# Nanobody side chains at the surface of a bacterial DNA-binding protein

The target was the bacterial DNA-binding protein HU-beta/integration host factor subunit alpha.

Target sequence: MTKRDLVVKIARETGFIQNDVAEVVQKTLDYIAQDLIEGHTIELRNFGVFEIKVRKSRKGRNPNQPKNEVIIPERAVVKFRAGKELKEAVEQLDPTQFK

Starting nanobody, numbered sequentially along the chain: QVQLQESGGGLVQAGGSLRLSCAVSGSISSIDSVGWYRQAPGKQREFVASISSDGITNYRDSVKGRFTISRDNAKNTVYLQMNSLKPEDTAVYYCNAQTEIDADYVRWEDYWGQGTQVTVSS

In silico complex, binder last:
């Protein structure tokens, strides 16, 4: 499902004009992104939490030159943590279909 | 560059029928969806029905089973057949066309007709 598919689906279900839905959807994503870039946590009650997590440095290898080790420095990453209802619903899936 | 002209409104008794027409002209190939909206005095405009370019229809719950939207591609005209009309269906009915202008940035443009009055007397 793409952003376009989501907008079309919401517009059809609500009767709202597609471009108005698109604007609301895009602004929602833009503000989430802006807060994350500023190092803030975003809590969306009954959905989940977007937060910044630091990943530790580690050693890696260039796939084209596997004998040469490189250092992958510590870095900030975005992490999503599902809320309880979403987590419990996803746990109903058959995990073998994702292996 | 899409023009819309509504017709078919009027005064009808409760339980009666009307058929609204929306003639579409201009840049027709870019139209993604055509629909009907209505606005009663002092109320917000509300969705009534729509038909997409691939023929998918959608209806407001309060009109399901009473109203039917359809398209005649040869005439570039969208119809709203309104049966079992009720006084609460009284409103100005507007045709709306929505055109996709940028799929990559997820953008549409919408066009409106002038409206046609529907009055349902009890």
């Amino acid at each position: 499902m793409t952003k376009r598919d989501l907008v079309v689906k919401i517009a059809r279900e609500t009767g709202f004009i597609q471009n108005d839905v698109a604007e609301v959807v895009q602004k929602t994503l833009d503000y989430i992104a802006q807060d994350l870039i500023e190092g803030h946590t975003i809590e969306l009650r009954n959905f989940g939490v977007f937060e910044i997590k630091v990943r530790k440095s580690r050693k890696g290898r260039n796939p084209n030159q596997p004998k040469n080790e490189v250092i992958i420095p510590e870095r900030a990453v975005v992490k999503f943590r599902a809320g309880k209802e979403l987590k419990e619903a996803v746990e109903q899936l058959d995990p073998t279909q994702f292996k | 560059q899409v023009q819309l002209q509504e017709s078919g409104g009027g005064l009808v008794q409760a339980g009666g029928s009307l058929r609204l027409s929306c003639a579409v002209s201009g840049s027709i190939s870019s139209i993604d969806s055509v629909g009907w909206y209505r606005q009663a005095p002092g109320k917000q405009r509300e969705f009534v029905a729509s038909i997409s370019s691939d023929g998918i229809t959608n209806y407001r719950d309060s009109v399901k089973g009473r109203f039917t939207i359809s398209r005649d591609n040869a005439k570039n005209t969208v119809y709203l057949q309104m049966n079992s009309l009720k006084p609460e269906d009284t409103a100005v009915y507007y045709c709306n066309a929505q055109t996709e202008i940028d799929a990559d940035y997820v953008r549409w443009e919408d066009y409106w007709g002038q409206g046609t009055q529907v009055t349902v007397s009890s």

Every structure and every judgment of binding below came from computation, not from experiment.

## The CDR2 and CDR3 contacts

Variant 1 introduced S52Q and D54F into the binder's CDR2 and was expected to reduce affinity sharply. Ser52 had only grazed the target's Arg12, whereas Asp54 had formed a salt bridge with it. Phenylalanine cannot supply that negative charge, a plausible cause of the loss, although the variant gave no reliable model to inspect. The starting design remained the current lead.

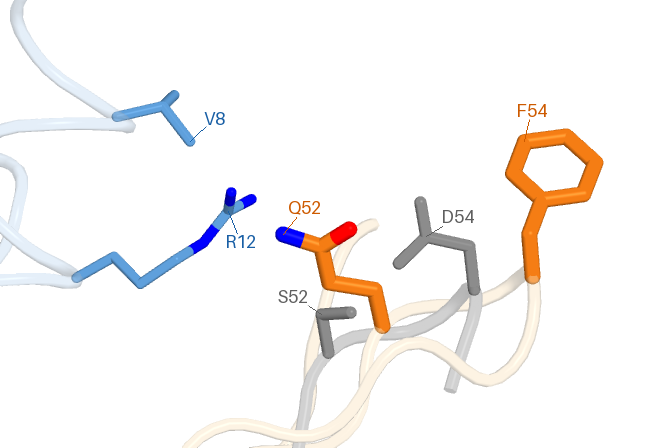
D54F and S52Q beside target Val8 and Arg12, with old side chains in gray, new ones in orange and target residues in blue. In every panel, a dashed line is a polar contact in that particular model; the discussion ignores those that don't recur across predictions.

Variant 2 paired V106S with D110A in CDR3, and a large drop in affinity was predicted. Val106 had rested against target Lys3, Arg4 and Val7, and Asp110 against target Ile17. The new complex could not be placed with confidence, but both mutations shrank side chains that had provided packing, and serine also made position 106 polar.

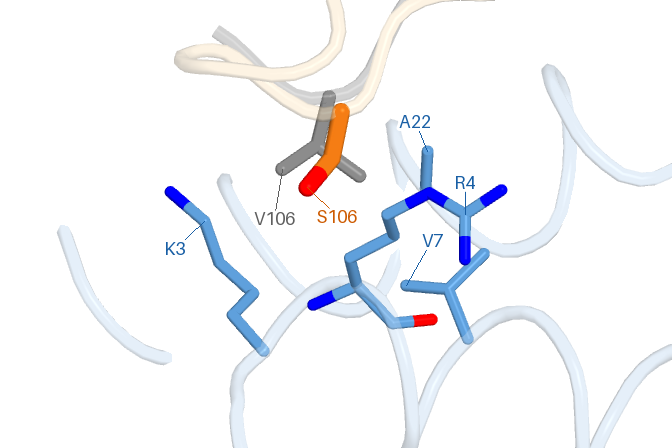
V106S near target Lys3, Arg4, Val7 and Ala22.

Variant 3, with I56S in CDR2 and W108F in CDR3, was expected to leave affinity about unchanged. Ser56 gave up most of the isoleucine's contact with target Arg12. Trp108 had covered target Arg4, Val7, Val8, Gln18, Asn19 and Ala22; the smaller Phe108 lost Arg4 and Ala22 but kept the rest, including a backbone hydrogen bond to Asn19. A phenyl ring apparently sufficed on this helical surface, though the variant was not carried forward.

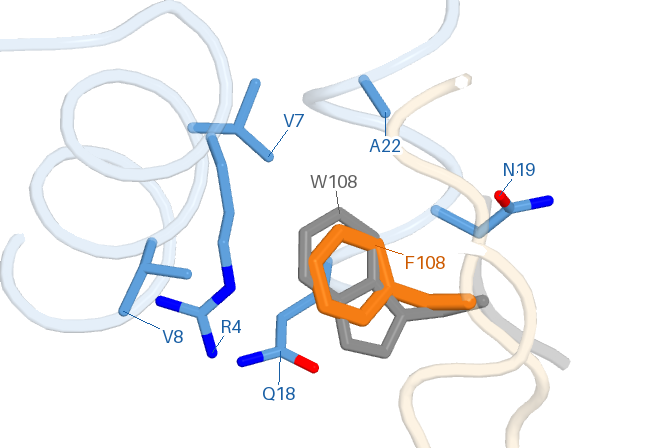
W108F among target Arg4, Val7, Val8, Gln18, Asn19 and Ala22.

In variant 4, S52N and W108Y were expected to reduce affinity greatly. No dependable pose emerged. Tyrosine may have placed its hydroxyl where the tryptophan had met nonpolar surface, at a cost in desolvation, but the larger asparagine near target Arg12 could also have been responsible.

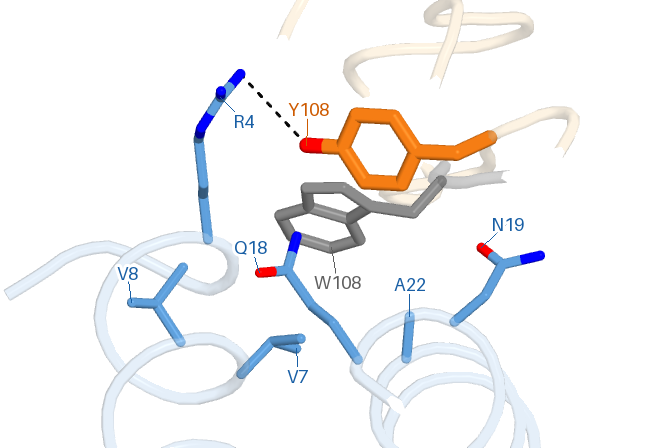
W108Y with target Arg4, Val7, Val8, Gln18, Asn19 and Ala22.

Variant 5 combined N58K in CDR2 with R107F in CDR3, and predicted affinity fell steeply. Asn58 had hydrogen-bonded to the backbone of target Arg12, while Arg107 had scarcely reached target Asn19. The new geometry was uncertain, but lysine may have forfeited that bond while bringing a positive charge close to the target's arginine.

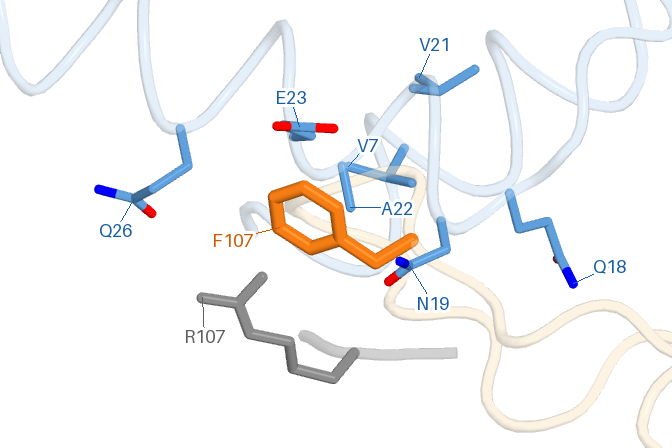
R107F, laid onto the earlier design's pose, near target Asn19, Ala22 and Glu23.

Variant 6 carried the CDR3 mutations V106D and W108R, which were expected to reduce affinity severely. Both original side chains had lain against target Arg4 and Val7. With no credible complex to examine, the likely explanation was that charged groups suited this packing site poorly, especially an arginine facing Arg4.

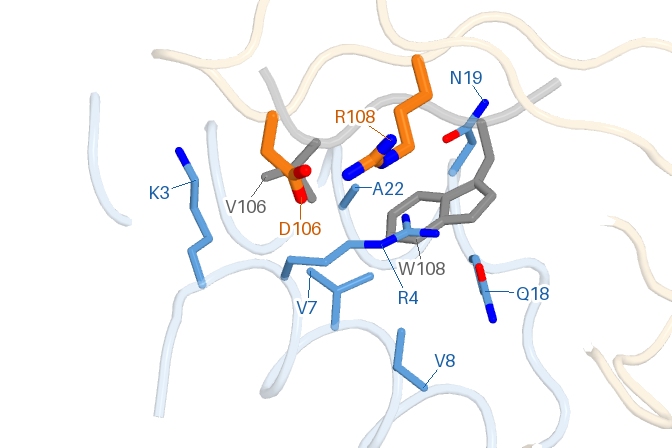
W108R and V106D beside target Lys3, Arg4, Val7 and Val8.

Variant 7 changed the same positions with V106I and W108L, and modelled affinity was again far lower. The nanobody found no well-defined placement. Both replacements were hydrophobic, so nonpolar character alone seemed insufficient around target Val7. Leucine lacks the flat face of a ring, and isoleucine may have crowded the valine's site.

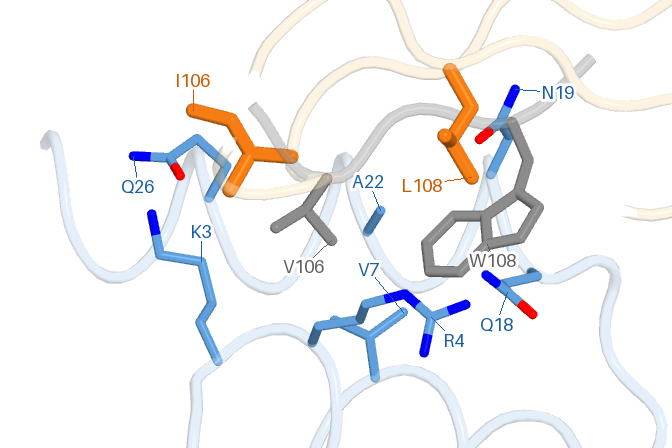
W108L and V106I near target Lys3, Arg4, Val7, Asn19 and Ala22.

## Around the target's Arg12 and Gln18

Variant 8 introduced S33I in CDR1 and S52A in CDR2 and was expected to enhance affinity. Ser33 had brushed target Gln18, and Ile33 brushed Arg12 as well; Ala52 stayed at the fringe of Arg12, as the serine had. These faint contacts did not explain the gain, although removing hydroxyls may have made the surface easier to bury. This variant became the current lead.

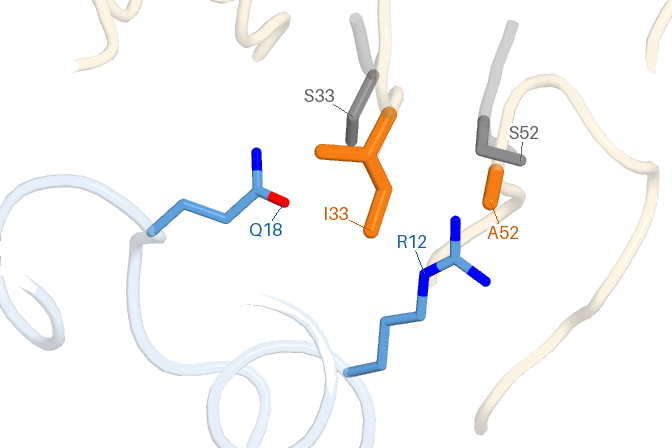
S33I and S52A beside target Arg12 and Gln18.

Variant 9 added E100Q and W108Q in CDR3, a pair expected to reduce affinity sharply. Neutral Gln100 lost the glutamate's salt bridge to target Arg4. Gln108 kept the backbone hydrogen bond to target Asn19, which needs no particular side chain, but none of the tryptophan's packing. The binder's Val106 also lost its hold on target Lys3 and Arg4, and new backbone hydrogen bonds from binder Thr99 and Ile101 evidently did not compensate.

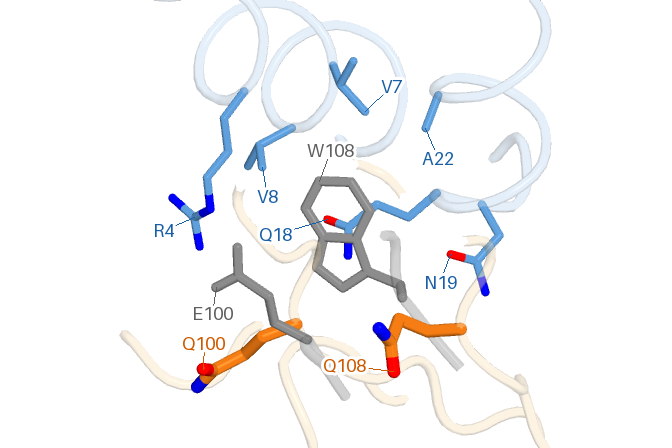
W108Q and E100Q with target Arg4, Val7, Gln18 and Asn19.

Variant 10 combined I56Y with W108F, and affinity was predicted to rise. In the current lead, Ile56 had only skimmed target Arg12; Tyr56 packed against it, and the binder's Ile33 now did too. An aromatic ring offers a broad face to an arginine side chain, which may explain the benefit. Phe108 retained the tryptophan's contacts except target Arg4. Variant 3 had also contained W108F, but in a different background, so it could not settle the credit. Both mutations entered the current lead.

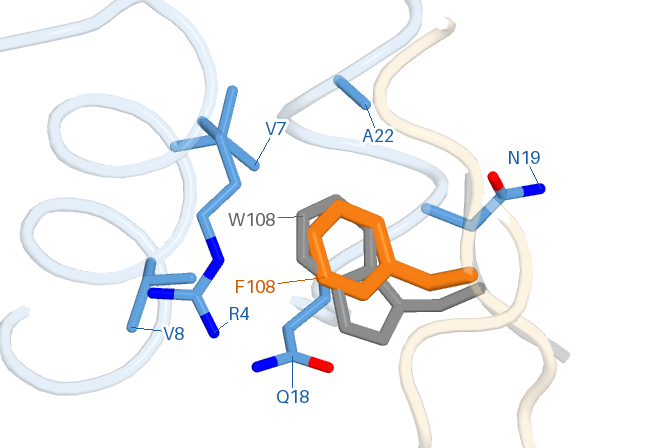
W108F against target Arg4, Val7, Val8, Gln18, Asn19 and Ala22.

Variant 11 made the CDR2 mutations Y56S and N58Y, with essentially no change in expected affinity. Ser56 had no lasting contact with the target, and the hydrogen bonds from Asn58 to the backbone of target Arg12 and Glu13 disappeared. Tyr58, however, leaned on Arg12, suggesting that a ring could serve this arginine from either position. The current lead was retained.

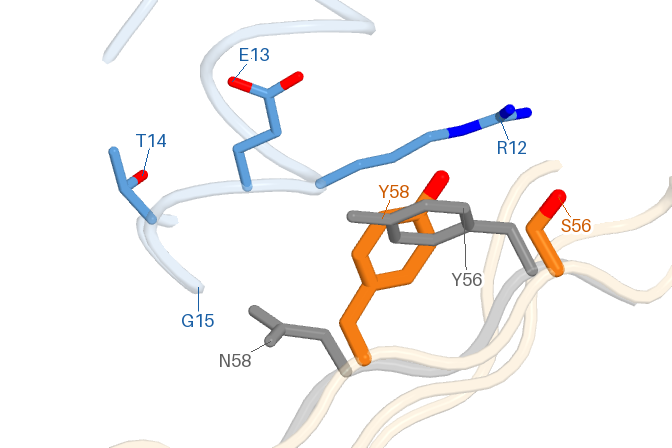
N58Y and Y56S along target Arg12, Glu13, Thr14 and Gly15.

Variant 12, Y56S with N58E, was expected to reduce affinity. Both new side chains made only glancing contact with target Arg12, and the binder's Ile33 no longer packed there. Because this variant differed from the previous one only at position 58, the comparison favored tyrosine over glutamate alongside Ser56. Glu58 formed no salt bridge: placing an opposite charge nearby did not guarantee an ion pair.

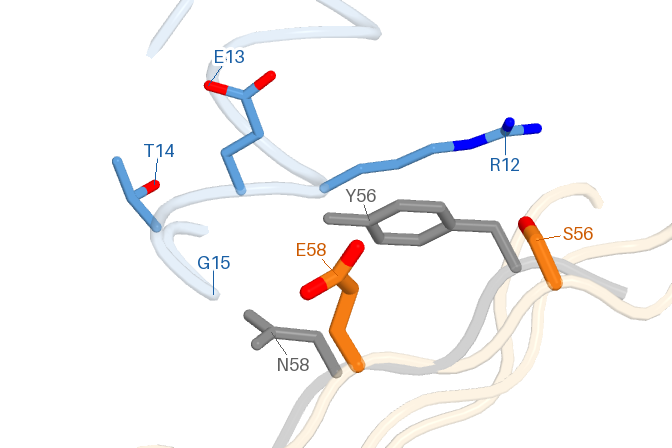
N58E and Y56S along target Arg12, Glu13, Thr14 and Gly15.

## The target's Gly15 to Ile17 loop

Variant 13 brought Q98N and D110V into CDR3 and was expected to enhance affinity. Gln98 had packed against target Ile17 and Gln18 and hydrogen-bonded to the Gln18 backbone. The shorter Asn98 stayed against Gln18 but bonded to the backbone of target Asn19. Val110 kept the aspartate's contact with Ile17 and added Asn19, and a nonpolar partner plausibly suited the isoleucine better than a carboxylate had.

Elsewhere, binder Asp32 and Ile33 gained packing on target Val8, and Ile33 on target Ala11, while binder Phe108 drew away from target Val7 and Val8. Neither mutation could be credited alone, and both passed into the current lead.

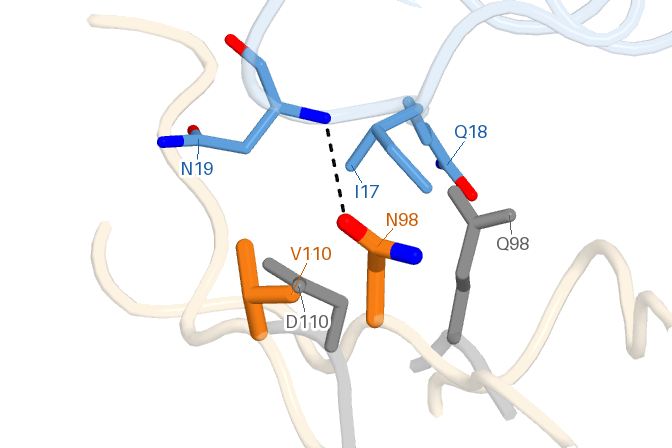
Q98N and D110V beside target Ile17, Gln18 and Asn19.

With S50R in CDR2 and D104Y in CDR3, variant 14 was predicted to bind far more weakly. Ser50 had hardly met the target, whereas Arg50 hydrogen-bonded to the backbone of target Ala11 and Gly15 and pressed against Arg12 and Gly15. Position 104 remained marginal to target Lys3. Meanwhile, binder Asn58 lost its bond to the Arg12 backbone, and binder Ile33 its contact with target Val8. A bulky cation beside Arg12 may have cost more than its new contacts returned.

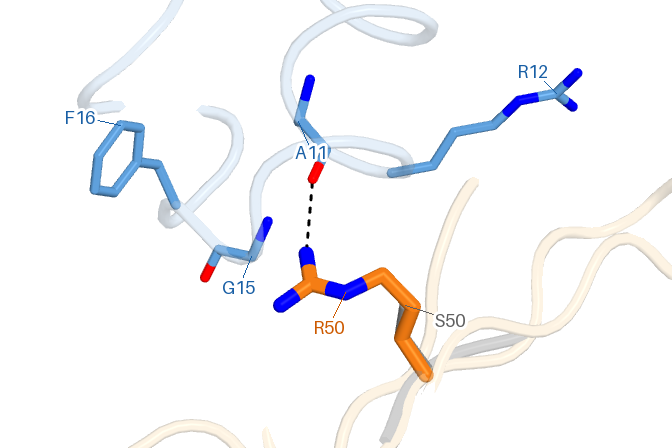
S50R near target Ala11, Arg12, Gly15 and Phe16.

## The helix bearing the target's Arg4 and Arg12

Variant 15 joined D54V in CDR2 to E100D in CDR3 and was expected to reduce affinity greatly. Asp54 and Glu100 had formed salt bridges with target Arg12 and Arg4, respectively. Valine removed one charge, and aspartate shortened the reach of the other. Both bridges may have suffered, but the model was too uncertain to show it.

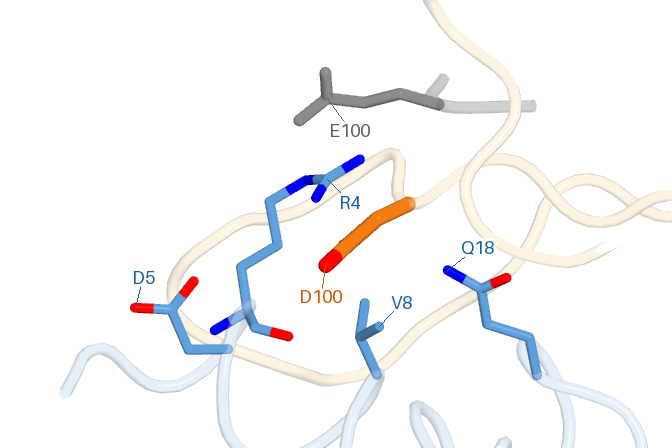
E100D, laid onto the earlier design's pose, near target Arg4, Asp5, Val8 and Gln18.

In variant 16, S30G in CDR1 and Y56W in CDR2 lowered the predicted affinity. Trp56 lay against target Arg12 and Glu13 as the tyrosine had, and position 30 remained at the edge of target Arg4. The losses appeared at the binder's Asp32, which gave up its salt bridge to Arg4, its packing on target Val8 and its hydrogen bond to target Gln18. Glycine may have loosened CDR1, or the larger ring may have shifted the binder.

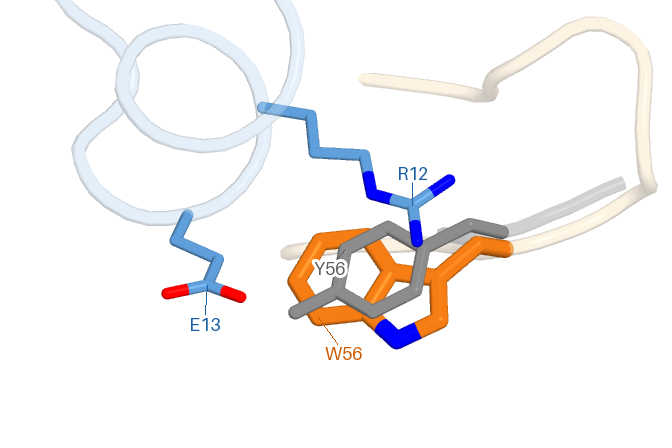
Y56W beside target Arg12 and Glu13.

Variant 17 carried D54N and Y56F in CDR2, and a steep reduction in affinity was expected. No trustworthy pose resulted. Asparagine resembles aspartate in shape but lacks the charge that had paired with target Arg12, consistent with the earlier losses involving position 54. Removing the tyrosine hydroxyl near target Arg12 and Glu13 could also have contributed.

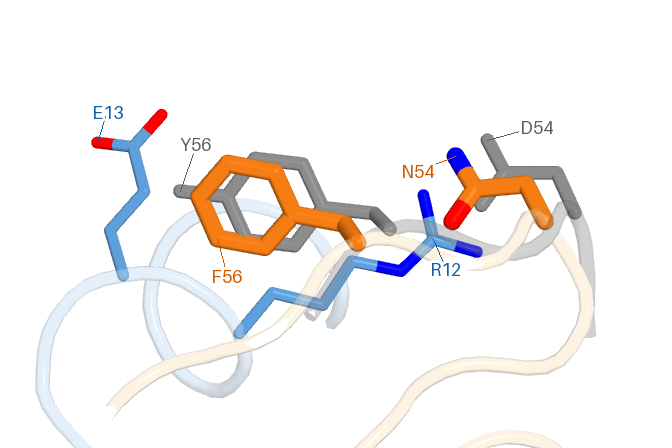
Y56F and D54N beside target Arg12 and Glu13.

## Binder position 98 and the target's Gln18 and Asn19

Variant 18 paired I33Y in CDR1 with N98D in CDR3 and was expected to reduce affinity sharply. Ile33 had fitted against target Val8, Ala11 and Arg12, but Tyr33 held no stable contact. Asp98 lost the hydrogen bond to the backbone of target Asn19, and binder Asp32 lost its interactions with target Arg4, Val8 and Gln18. The ring was perhaps too large for its site, and the carboxylate, unable to donate a hydrogen bond, may have been a poor substitute for an amide.

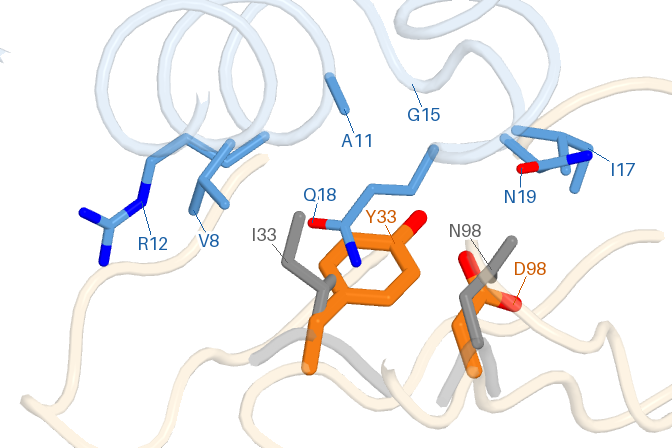
I33Y and N98D among target Val8, Ala11, Arg12, Gln18 and Asn19.

Variant 19 introduced Y56E and N98P, and computed affinity dropped far below that of the current lead. The complex could not be modelled reliably. Glutamate replaced a ring with a negative charge near target Glu13, while proline removed the amide beside target Gln18 and Asn19 and probably constrained the base of CDR3.

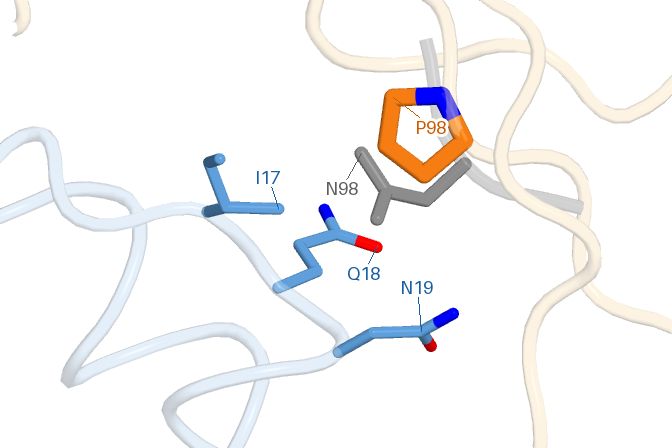
N98P beside target Ile17, Gln18 and Asn19.

## The interface as a whole

The best design was variant 13, which carried S33I, S52A, I56Y, Q98N, W108F and D110V. Together, these mutations were expected to enhance affinity greatly over the starting nanobody, and the interface was predicted with confidence.

Final sequence: QVQLQESGGGLVQAGGSLRLSCAVSGSISSIDIVGWYRQAPGKQREFVASIASDGYTNYRDSVKGRFTISRDNAKNTVYLQMNSLKPEDTAVYYCNANTEIDADYVRFEVYWGQGTQVTVSS

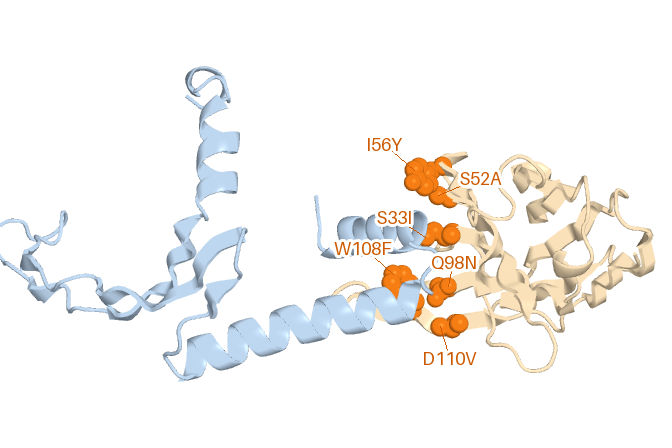
The whole final complex, with the target in pale blue, the binder in pale orange and side chains that differ from the start as orange spheres.

The predictions favored a binder that met the target's arginines with both charge and packing. Binder Asp32 and Glu100 paired with target Arg4, and binder Asp54 with target Arg12. Around Arg12, the preferred binder residues were a branched hydrophobe at 33, a small alanine at 52 and a tyrosine at 56, with Asn58 bonding to the target backbone. Tyrosine at 58 with serine at 56 did about as well.

Toward target Ile17, Gln18 and Asn19, the models favored a short neutral amide at binder position 98, phenylalanine at 108 and valine at 110, while binder Val106 covered target Lys3, Arg4 and Val7. The binder's framework residues Tyr37, Phe47 and Trp112, which were never varied, supplied aromatic surface for the target loop at Gly15 and Ile17.

The predictions disfavored variants that removed the charge at binder position 54, altered Glu100 or Val106, placed a cation at 50 or 58, or put tyrosine, leucine, glutamine or arginine at 108. Variants with tyrosine at 33, or aspartate or proline at 98, also fared poorly. Because every variant changed two residues, these preferences applied most firmly to the combinations tried.